# Designing a nanobody against a PsbP domain protein

Our target is the PsbP C-terminal domain-containing protein from Gracilibacteria bacterium.

Target sequence: MQKIIVYLLASMLLLSSCGGNSENPAPKLSQGQPTLLSSGSGFEMYTPEKWSQEGEENLPTPYLGELVLSLRSPSKNYGFSHNLIILKKSLETLVNSSQYSIMNNRATKSKYIQYEKIDAYPIRFRDSDSSRVYIFDAKYNNQTPKLRFIQTAKVCGSDVYLLHFAISLNRSPDDYIKLLETFHCK

Starting nanobody, numbered sequentially along the chain: QVQLQESGGGLVQAGGSLRLSCAASGRTDSLNFMGWFRQAPGKEREFVTAIVVFVDNTNYADSVKGRFTISRDNAKNTAYLQMNSLKPEDTAVYYCAGTDSLGYSSVSDYDYWGQGTQVTVSS

Computed backbone of the complex, before any changes:
């Protein structure tokens, strides 16, 4: 009992230092869902606390770039978990985050099945950089259900990150966009 | 389905200038890049320059930087290549190309090609 309490208190202290800081605080989601600060090659971002790392072999083939984060929800919706995929690529042309997001949408939308654009608009990261988010419904392939995708891009120096949430069709994108906006270049 | 048609090639003396045009038609609103490649006799087709279709961001091969300028007229769906200070080694067939890819500098990045226009630079 006391040994567990001391361990939990030490863990809570470590969690408070891992749970963010005044410069990159945890986002406030609409239902108060807990988040944690996840990191990968050259970035940090707040993600849903209960989502777990998933290997590339358990998701549809990566699009264009190196897979640097792959998370899935513990719950299934029509046999498919909500997921976050982050791809990293070397930036070959001098464009900003919004321009790259537009280019990526043009390059990839035909690779989805039953692509239906829902919305696209500007978003702002905490470093004041701006990008364009695309929200669309589609299937990865004939073997996956139709999902809602929320996608954007973030340029970090000579690299660009492609950020992809896939969620159930009737779920609001708003909390997921708040999470995307916490993406931080390291 | 994008159709590309080049014009403006010809014979010019070294140090001279030429302006090439590439008119695009069809589903041009899906393109990310329009570009120019060239192929000299007995050589591989090589990258010359590209422009991002919806902004003025441009990329140049080192061999043409400072001498060639790519531009685009969005109302006419036309890309232009202004070639100044031409050298005999610029002699080639010049090809206009278009792609919706995220890459721009490789032949394999491009799905749409014009038929080519000859540029000959005499010494």
């Amino acid at each position: 009992m006391q040994k567990i309490i001391v361990y939990l208190l030490a863990s809570m202290l470590l969690l408070s230092s891992c749970g963010g800081n005044s410069e990159n605080p945890a986002p406030k989601l609409s239902q108060g869902q807990p988040t944690l600060l996840s990191s990968g090659s050259g970035f940090e971002m707040y993600t849903p606390e209960k989502w777990s790392q998933e290997g590339e072999e358990n998701l549809p083939t990566p699009y264009l770039g190196e897979l640097v984060l792959s998370l899935r929800s513990p719950s299934k919706n029509y046999g498919f978990s909500h997921n976050l995929i982050i791809l990293k690529k070397s930036l070959e042309t001098l464009v900003n985050s919004s321009q790259y997001s537009i280019m990526n949408n043009r390059a990839t939308k035909s690779k989805y099945i039953q692509y239906e654009k829902i919305d696209a608009y500007p978003i702002r990261f905490r470093d004041s950089d701006s990008s364009r988010v695309y929200i669309f419904d589609a299937k990865y392939n004939n073997q996956t259900p139709k999902l809602r995708f929320i996608q954007t891009a973030k340029v970090c120096g000579s690299d660009v990150y492609l950020l992809h949430f896939a969620i159930s069709l009737n779920r609001s994108p708003d909390d997921y966009i708040k999470l995307l906006e916490t993406f931080h270049c390291k | 389905q994008v159709q590309l048609q080049e014009s403006g090639g010809g014979l010019v003396q070294a140090g001279g200038s030429l302006r090439l045009s590439c008119a695009a038609s069809g589903r041009t609103d899906s393109l990310n890049f329009m570009g120019w490649f060239r192929q000299a006799p007995g050589k591989e087709r090589e990258f010359v320059t590209a422009i991002v279709v919806f902004v003025d961001n441009t990329n140049y091969a080192d061999s043409v930087k400072g001498r060639f300028t790519i531009s685009r007229d969005n109302a006419k769906n036309t890309a232009y290549l202004q070639m100044n200070s031409l050298k005999p080694e610029d002699t080639a067939v010049y090809y206009c190309a278009g792609t919706d890819s995220l890459g721009y500098s490789s032949v394999s990045d491009y799905d749409y090609w014009g038929q080519g226009t000859q540029v000959t630079v005499s010494s």

Every structure and every effect on binding here is a model's prediction, presumably sensible but never measured.

## 1. F33D and N59D

We begin with two swaps to aspartate. The binder's Phe33, in CDR1, rests against the target's Thr93 and Met103, while its Asn59, in CDR2, hydrogen-bonds to that same threonine.

This mutant is predicted to bind far more weakly, and it has no reliable placement on the target. Burying charge beside a methionine is probably costly, though either swap could be responsible. The starting nanobody remains our parent sequence.

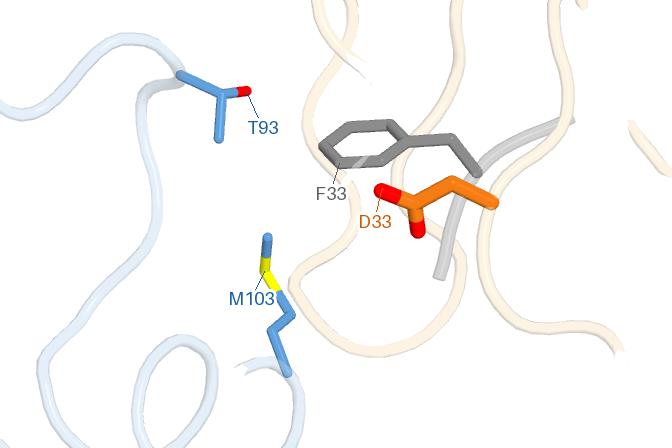
F33D is overlaid on the parent's pose, with the old side chain in gray, the new one in orange, and target Thr93 and Met103 in blue. Throughout, dashed lines are the polar contacts of just the one model drawn; some don't hold up in repeat predictions, and the text doesn't count them.

## 2. N32G and Y104P

The binder's Asn32 hydrogen-bonds to the backbone of target Met103 and lies against Met103 and Arg106. Over in CDR3, Tyr104 bonds to the backbone of target Glu92 and touches Glu92 and Thr93.

With glycine and proline in their places, predicted binding is much weaker, and no convincing complex emerges. Both side-chain hydrogen bonds become impossible, and either swap may also reshape its loop.

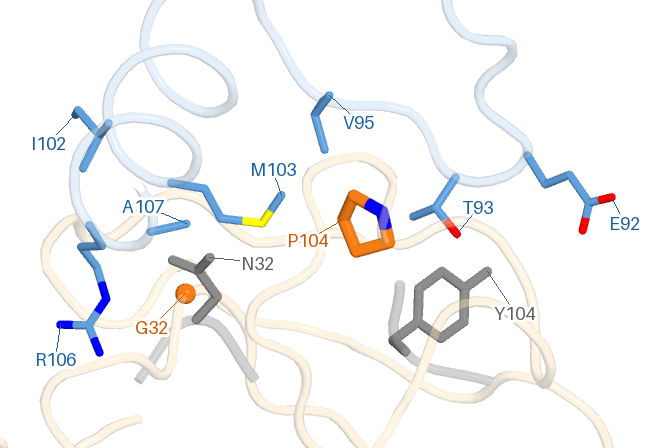
N32G and Y104P appear with target residues including Glu92, Thr93, Met103 and Arg106.

## 3. F54Q and G103N

Now consider Phe54 in CDR2, which covers Gln99, Ile102, Met103 and Arg106 on a target helix. It becomes glutamine, while the binder's Gly103, which grazes target Glu92, becomes asparagine.

The pair is predicted to bind far more weakly. Gln54 only brushes Arg106, and binder Leu31 loses its backbone bond to that arginine. New contacts do appear, from binder Asn103, Val52 and Val53 to target Glu92, Met103 and Arg106 respectively, but they seem a poor substitute for hydrophobic cover on the helix.

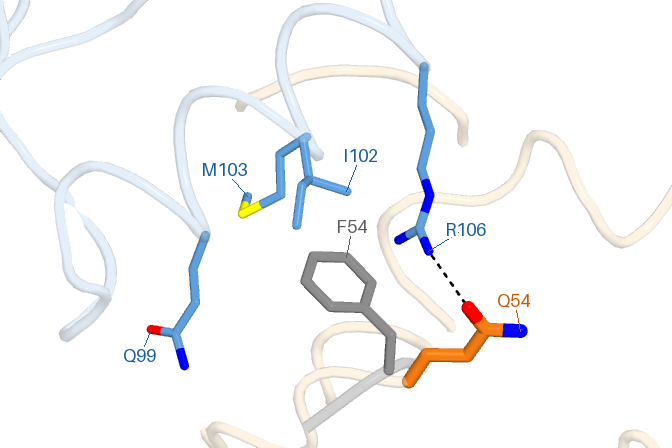
F54Q is shown beside target Gln99, Ile102, Met103 and Arg106.

## 4. F33H and N59R

We return to the binder's Phe33, against target Thr93 and Met103, and its Asn59, bonded to Thr93. This time they become histidine and arginine.

Again, predicted binding is far weaker. His33 hardly reaches either partner, and Arg59 bonds to the backbone of target Glu92 instead. A smaller, more polar ring may fill this spot poorly, although the redirected hydrogen bond could matter too.

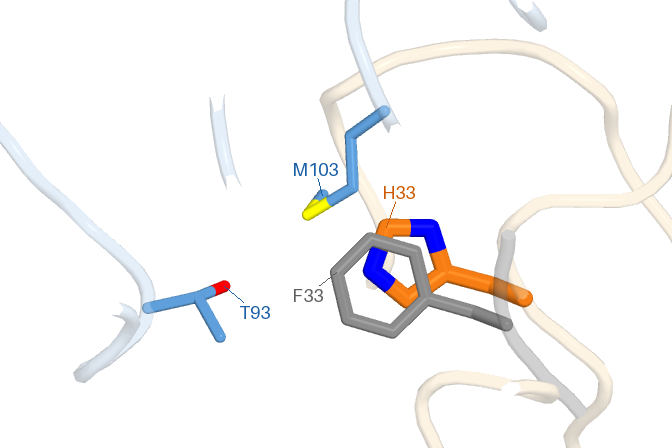
F33H is shown with target Thr93 and Met103.

## 5. F54I and D100V

Here the binder's Phe54, spread across the target helix, becomes isoleucine. Its Asp100, in CDR3, which skims target Met103, Arg106 and Ala107, becomes valine.

This mutant is predicted to bind more tightly and becomes the parent sequence. Ile54 keeps target Gln99, Ile102 and Met103 while releasing Arg106, and binder Val52 settles against Thr93 and Met103. Val100 still only skims the surface. A compact hydrophobe may let CDR2 sit closer, and removing a charge near Met103 may help, but we cannot separate the two.

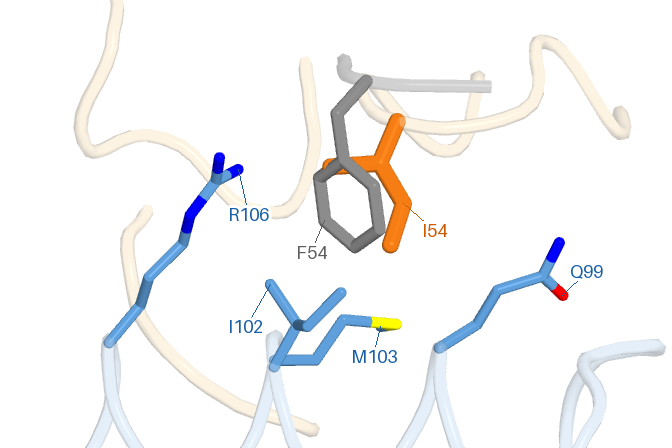
F54I appears with target Gln99, Ile102, Met103 and Arg106.

## 6. L31F and L102G

The binder's Leu31, whose backbone bonds to target Arg106, becomes phenylalanine. Its Leu102, nestled among target Tyr100, Met103, Asn104 and Ala107, becomes glycine.

The result is predicted to bind far more weakly than the new parent. Phe31 preserves the backbone bond, but Gly102 merely grazes target Lys89 and Glu92, and binder Asn59 loses its bond to Thr93. The vacated hydrophobic patch is the likelier cause.

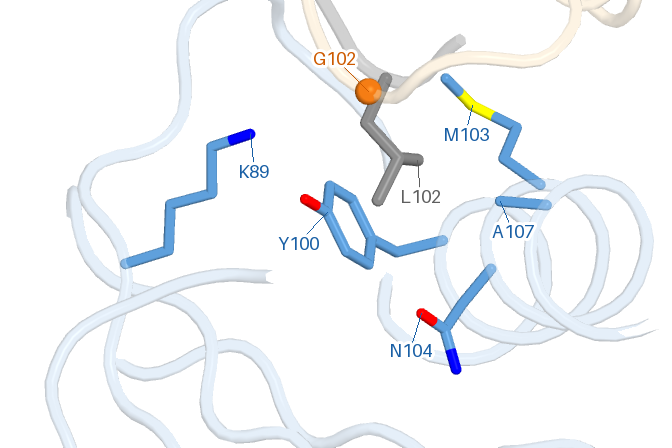
L102G is shown among target Lys89, Tyr100, Met103, Asn104 and Ala107.

## 7. N32V and L102I

Suppose that same binder leucine, among target Tyr100, Met103, Asn104 and Ala107, becomes isoleucine. Alongside it, valine replaces binder Asn32, which bonds to the Met103 backbone.

Predicted binding weakens sharply, with no dependable binding arrangement. Valine's side chain cannot make asparagine's hydrogen bond, which is a plausible explanation, though the isoleucine may contribute.

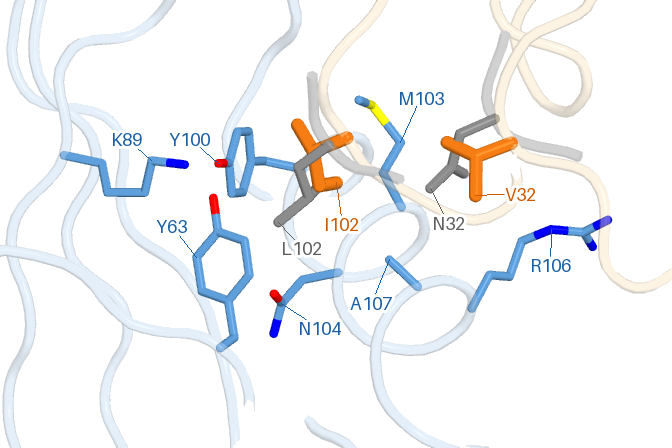
L102I and N32V appear with target residues including Tyr100, Met103, Arg106 and Ala107.

## 8. I54H and V55L

These swaps put histidine and leucine side by side in CDR2. In the parent, Ile54 touches target Gln99, Ile102 and Met103, while binder Val55 touches Gln99.

The mutant is expected to bind more weakly. Leu55 now reaches Met103 too, but His54 only brushes target Arg106. Elsewhere, contacts shift both ways: binder Val53 gains a backbone bond to Arg106, for instance, while binder Tyr104 loses its bond to Glu92. As with glutamine, a polar residue seems ill suited to position 54.

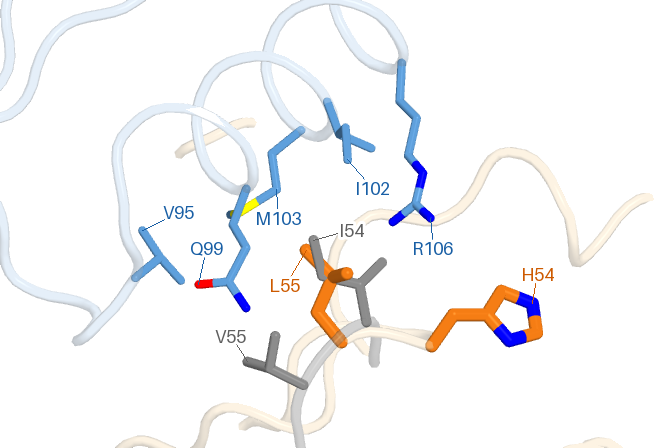
I54H and V55L are shown with target Val95, Gln99, Ile102, Met103 and Arg106.

## 9. D29L and F33M

In CDR1, leucine replaces Asp29, which has only a glancing contact with target Arg106. Methionine replaces binder Phe33, the ring against target Thr93 and Met103.

This combination is predicted to bind far more weakly, and its position on the target is uncertain. Methionine is hydrophobic, so perhaps position 33 also needs a flat, rigid shape. Losing the aspartate near an arginine is another possibility.

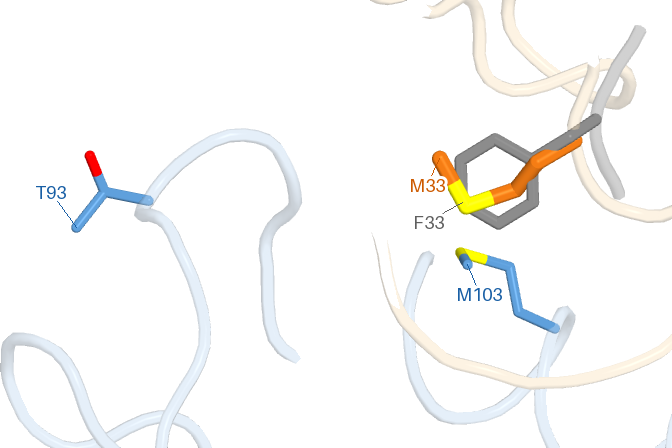
F33M appears beside target Thr93 and Met103.

## 10. D29F and L102I

Now the binder's Asp29, at the edge of target Arg106, becomes phenylalanine. Its Leu102, against target Tyr100, Met103, Asn104 and Ala107, again becomes isoleucine.

The prediction is weaker binding. Yet Phe29 still grazes the arginine, and the isoleucine keeps the leucine's partners, so the contacts do not explain the decline.

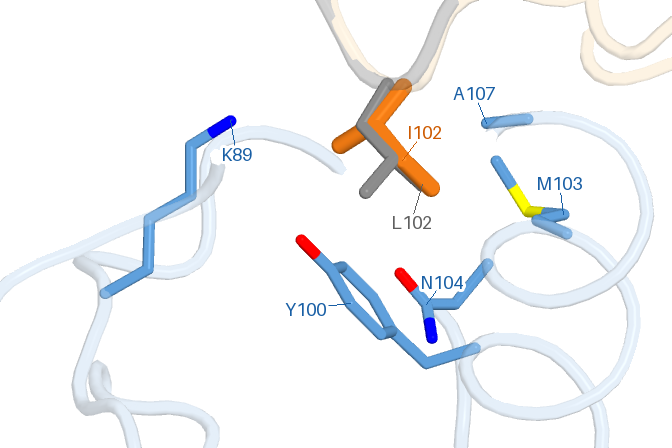
L102I is shown with target Lys89, Tyr100, Met103, Asn104 and Ala107.

## 11. D29N and N57D

These swaps move a negative charge between binder loops. It leaves Asp29, near target Arg106, and arrives at binder position 57, where asparagine hydrogen-bonds to the backbone of target Leu94.

The mutant is predicted to bind much more weakly, and no trustworthy complex is found. If Asn57 donates its hydrogen bond to a carbonyl, aspartate could not do the same. The charge lost at position 29 may also count.

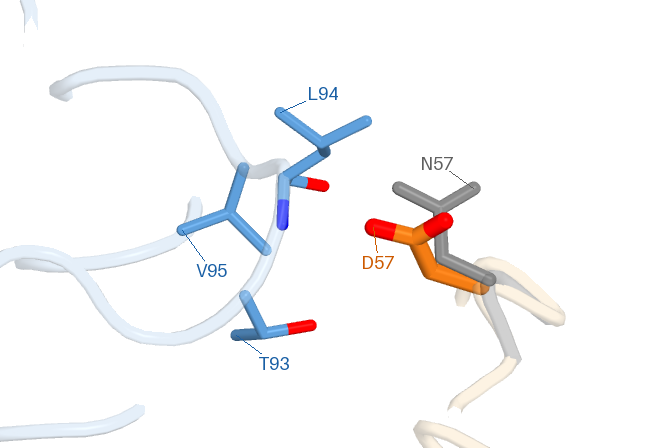
N57D is overlaid on the parent's pose beside target Thr93, Leu94 and Val95.

## 12. N57V and Y104F

Valine now replaces the binder's Asn57, with its bond to the target's Leu94 backbone. Phenylalanine replaces binder Tyr104, which leans on target Glu92 and bonds to its backbone.

Together they are predicted to bind more tightly, and both swaps join the parent sequence. Val57 rests on Leu94, Phe104 stays against Glu92, and binder Val52 picks up target Val95. Why might those hydrogen bonds be dispensable? Polar groups must shed water to bind, so nonpolar contact may be the better bargain here.

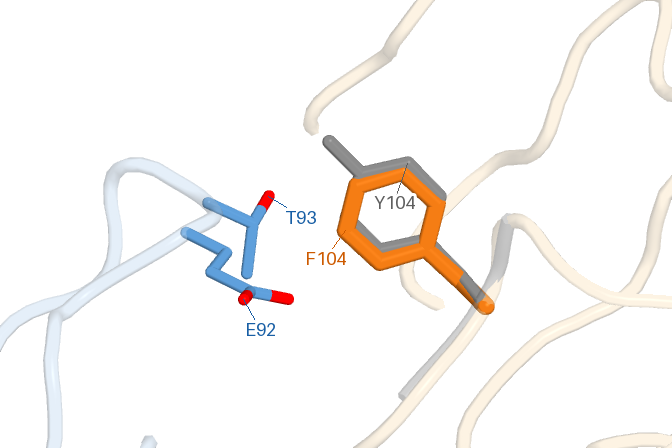
Y104F appears with target Glu92 and Thr93.

## 13. V55N and L102I

The binder's Val55, which touches target Gln99, becomes asparagine. Its Leu102, among target Tyr100, Met103, Asn104 and Ala107, once more becomes isoleucine.

Predicted binding tightens, and we carry both swaps forward. Asn55 stays against Gln99 and hydrogen-bonds to it and to the target's Leu94 backbone. The isoleucine keeps only Tyr100 and Met103, and binder Val52 lets go of Val95. The new hydrogen bonds are the likelier source of the gain, although neither swap is tested alone.

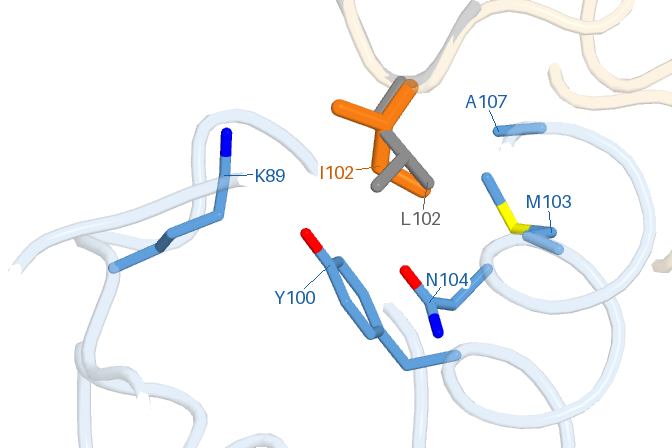
L102I is shown among target Lys89, Tyr100, Met103, Asn104 and Ala107.

## 14. M34I and V57T

The binder's Met34, which has no consistent contact with the target, becomes isoleucine. Its Val57, resting on target Leu94, becomes threonine.

Predicted binding is essentially unchanged, so we keep the parent sequence. Ile34 makes no lasting contact either, while Thr57 touches Leu94 and adds a bond to its backbone. That bond may just repay the cost of stripping water from the hydroxyl.

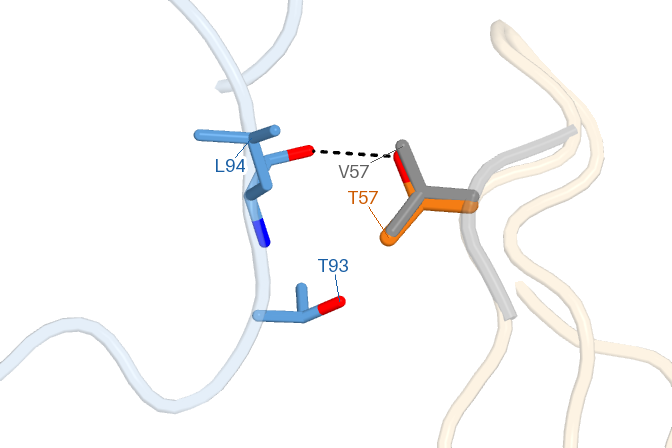
V57T appears beside target Thr93 and Leu94.

## 15. S30W and F104R

Tryptophan replaces the binder's Ser30, which lightly brushes target Arg106. Arginine replaces binder Phe104, which lies against target Glu92.

This mutant is predicted to bind more weakly. The Trp30 backbone bonds to Arg106, and Arg104 lies against Glu92 and bonds to its backbone, but no salt bridge appears. Meanwhile binder Phe33 loses contact with target Thr93, which may outweigh the added bonds.

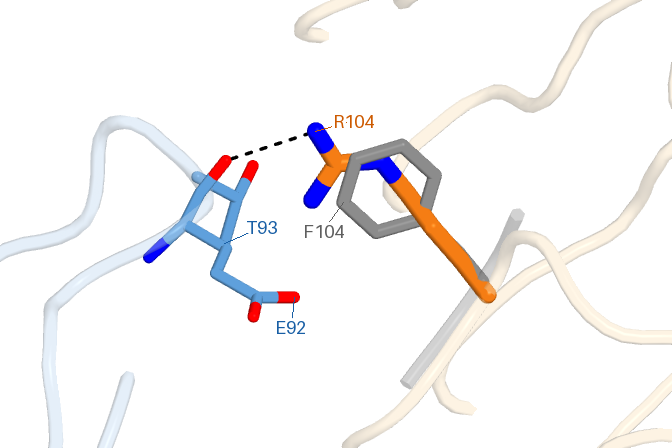
F104R is shown with target Glu92 and Thr93.

## 16. N55T and N59G

Now two CDR2 asparagines change. Asn55, bonded to target Gln99 and the Leu94 backbone, becomes threonine, and Asn59, bonded to target Thr93, becomes glycine.

Far weaker binding is predicted. Thr55 still touches Gln99 but makes neither hydrogen bond, and Gly59 has no stable contact. The loop has probably lost its polar anchors, though we cannot say which matters more.

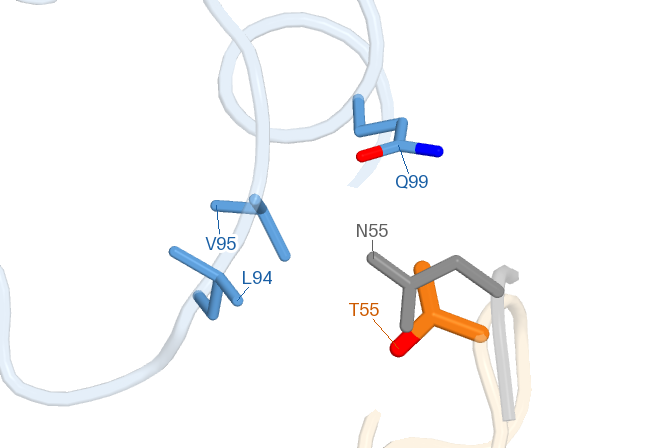
N55T appears with target Leu94, Val95 and Gln99.

## 17. I54V and N59W

The binder's Ile54, against target Gln99, Ile102 and Met103, shrinks to valine. Its Asn59, bonded to target Thr93, grows to tryptophan.

The mutant is predicted to bind far more weakly, so the parent stands. Trp59 still bonds to Thr93 and lies against it and Glu92, and binder Ile102 gains target Ala107. However, Val54 no longer reaches target Ile102, and binder Phe33 slips off Thr93. Valine may be too short, or tryptophan may crowd the phenylalanine.

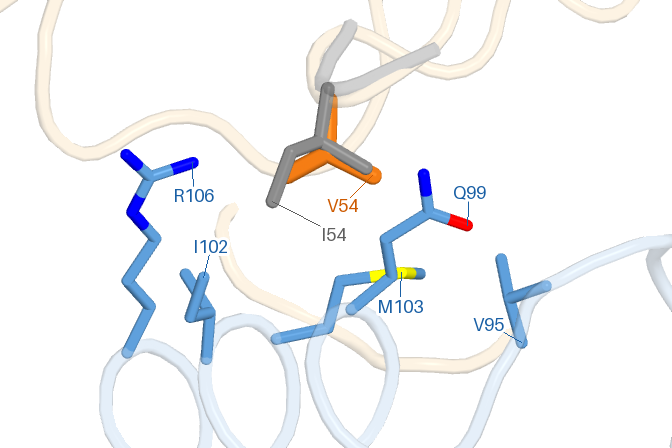
I54V is shown with target Val95, Gln99, Ile102, Met103 and Arg106.

## What this target wants from a binder

Our best design is mutant 13, which carries F54I, V55N, N57V, D100V, L102I and Y104F. It is predicted to bind far more tightly than the starting nanobody, and its interface is modelled with confidence.

Final sequence: QVQLQESGGGLVQAGGSLRLSCAASGRTDSLNFMGWFRQAPGKEREFVTAIVVINDVTNYADSVKGRFTISRDNAKNTAYLQMNSLKPEDTAVYYCAGTVSIGFSSVSDYDYWGQGTQVTVSS

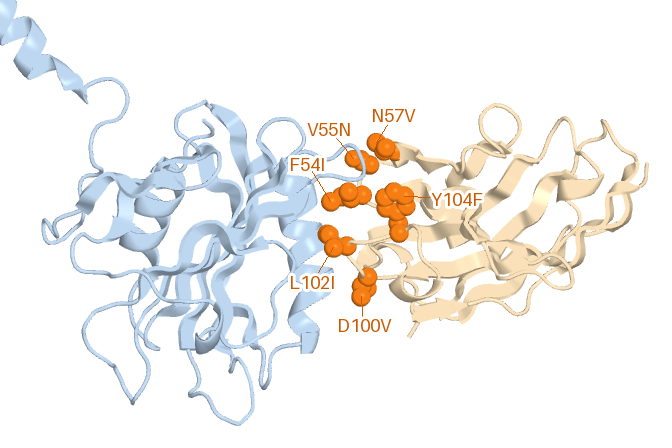
The final complex shows the target in pale blue and the binder in pale orange, with side chains that differ from the start as orange spheres.

Because the swaps come in pairs, our lessons about single positions are inferences. Above all, the predictions favor hydrophobic cover around the target's Met103. The binder supplies it with Phe33, Val52, isoleucine at 54, and isoleucine or leucine at 102.

Around that core, they favor small, well-placed polar groups. The binder's Asn32 bonds to the target's Met103 backbone, its Asn55 to Gln99 and the Leu94 backbone, and its Asn59 to Thr93. The binder's own backbone holds target Arg106 through Asp29 and Leu31 and, in the final model, target Ala107 through Val100. Binder position 57 accepts valine or threonine, and a plain aromatic ring serves at 104.

The predictions disfavor polar or shorter side chains at binder position 54, glycine at 102, aspartate at 57, arginine at 104, and the replacements tried for Asp29, Asn32, Phe33 and Asn59. They also caution us against chasing hydrogen bonds at the expense of packing, since several mutants gain a bond and are still predicted to bind more weakly.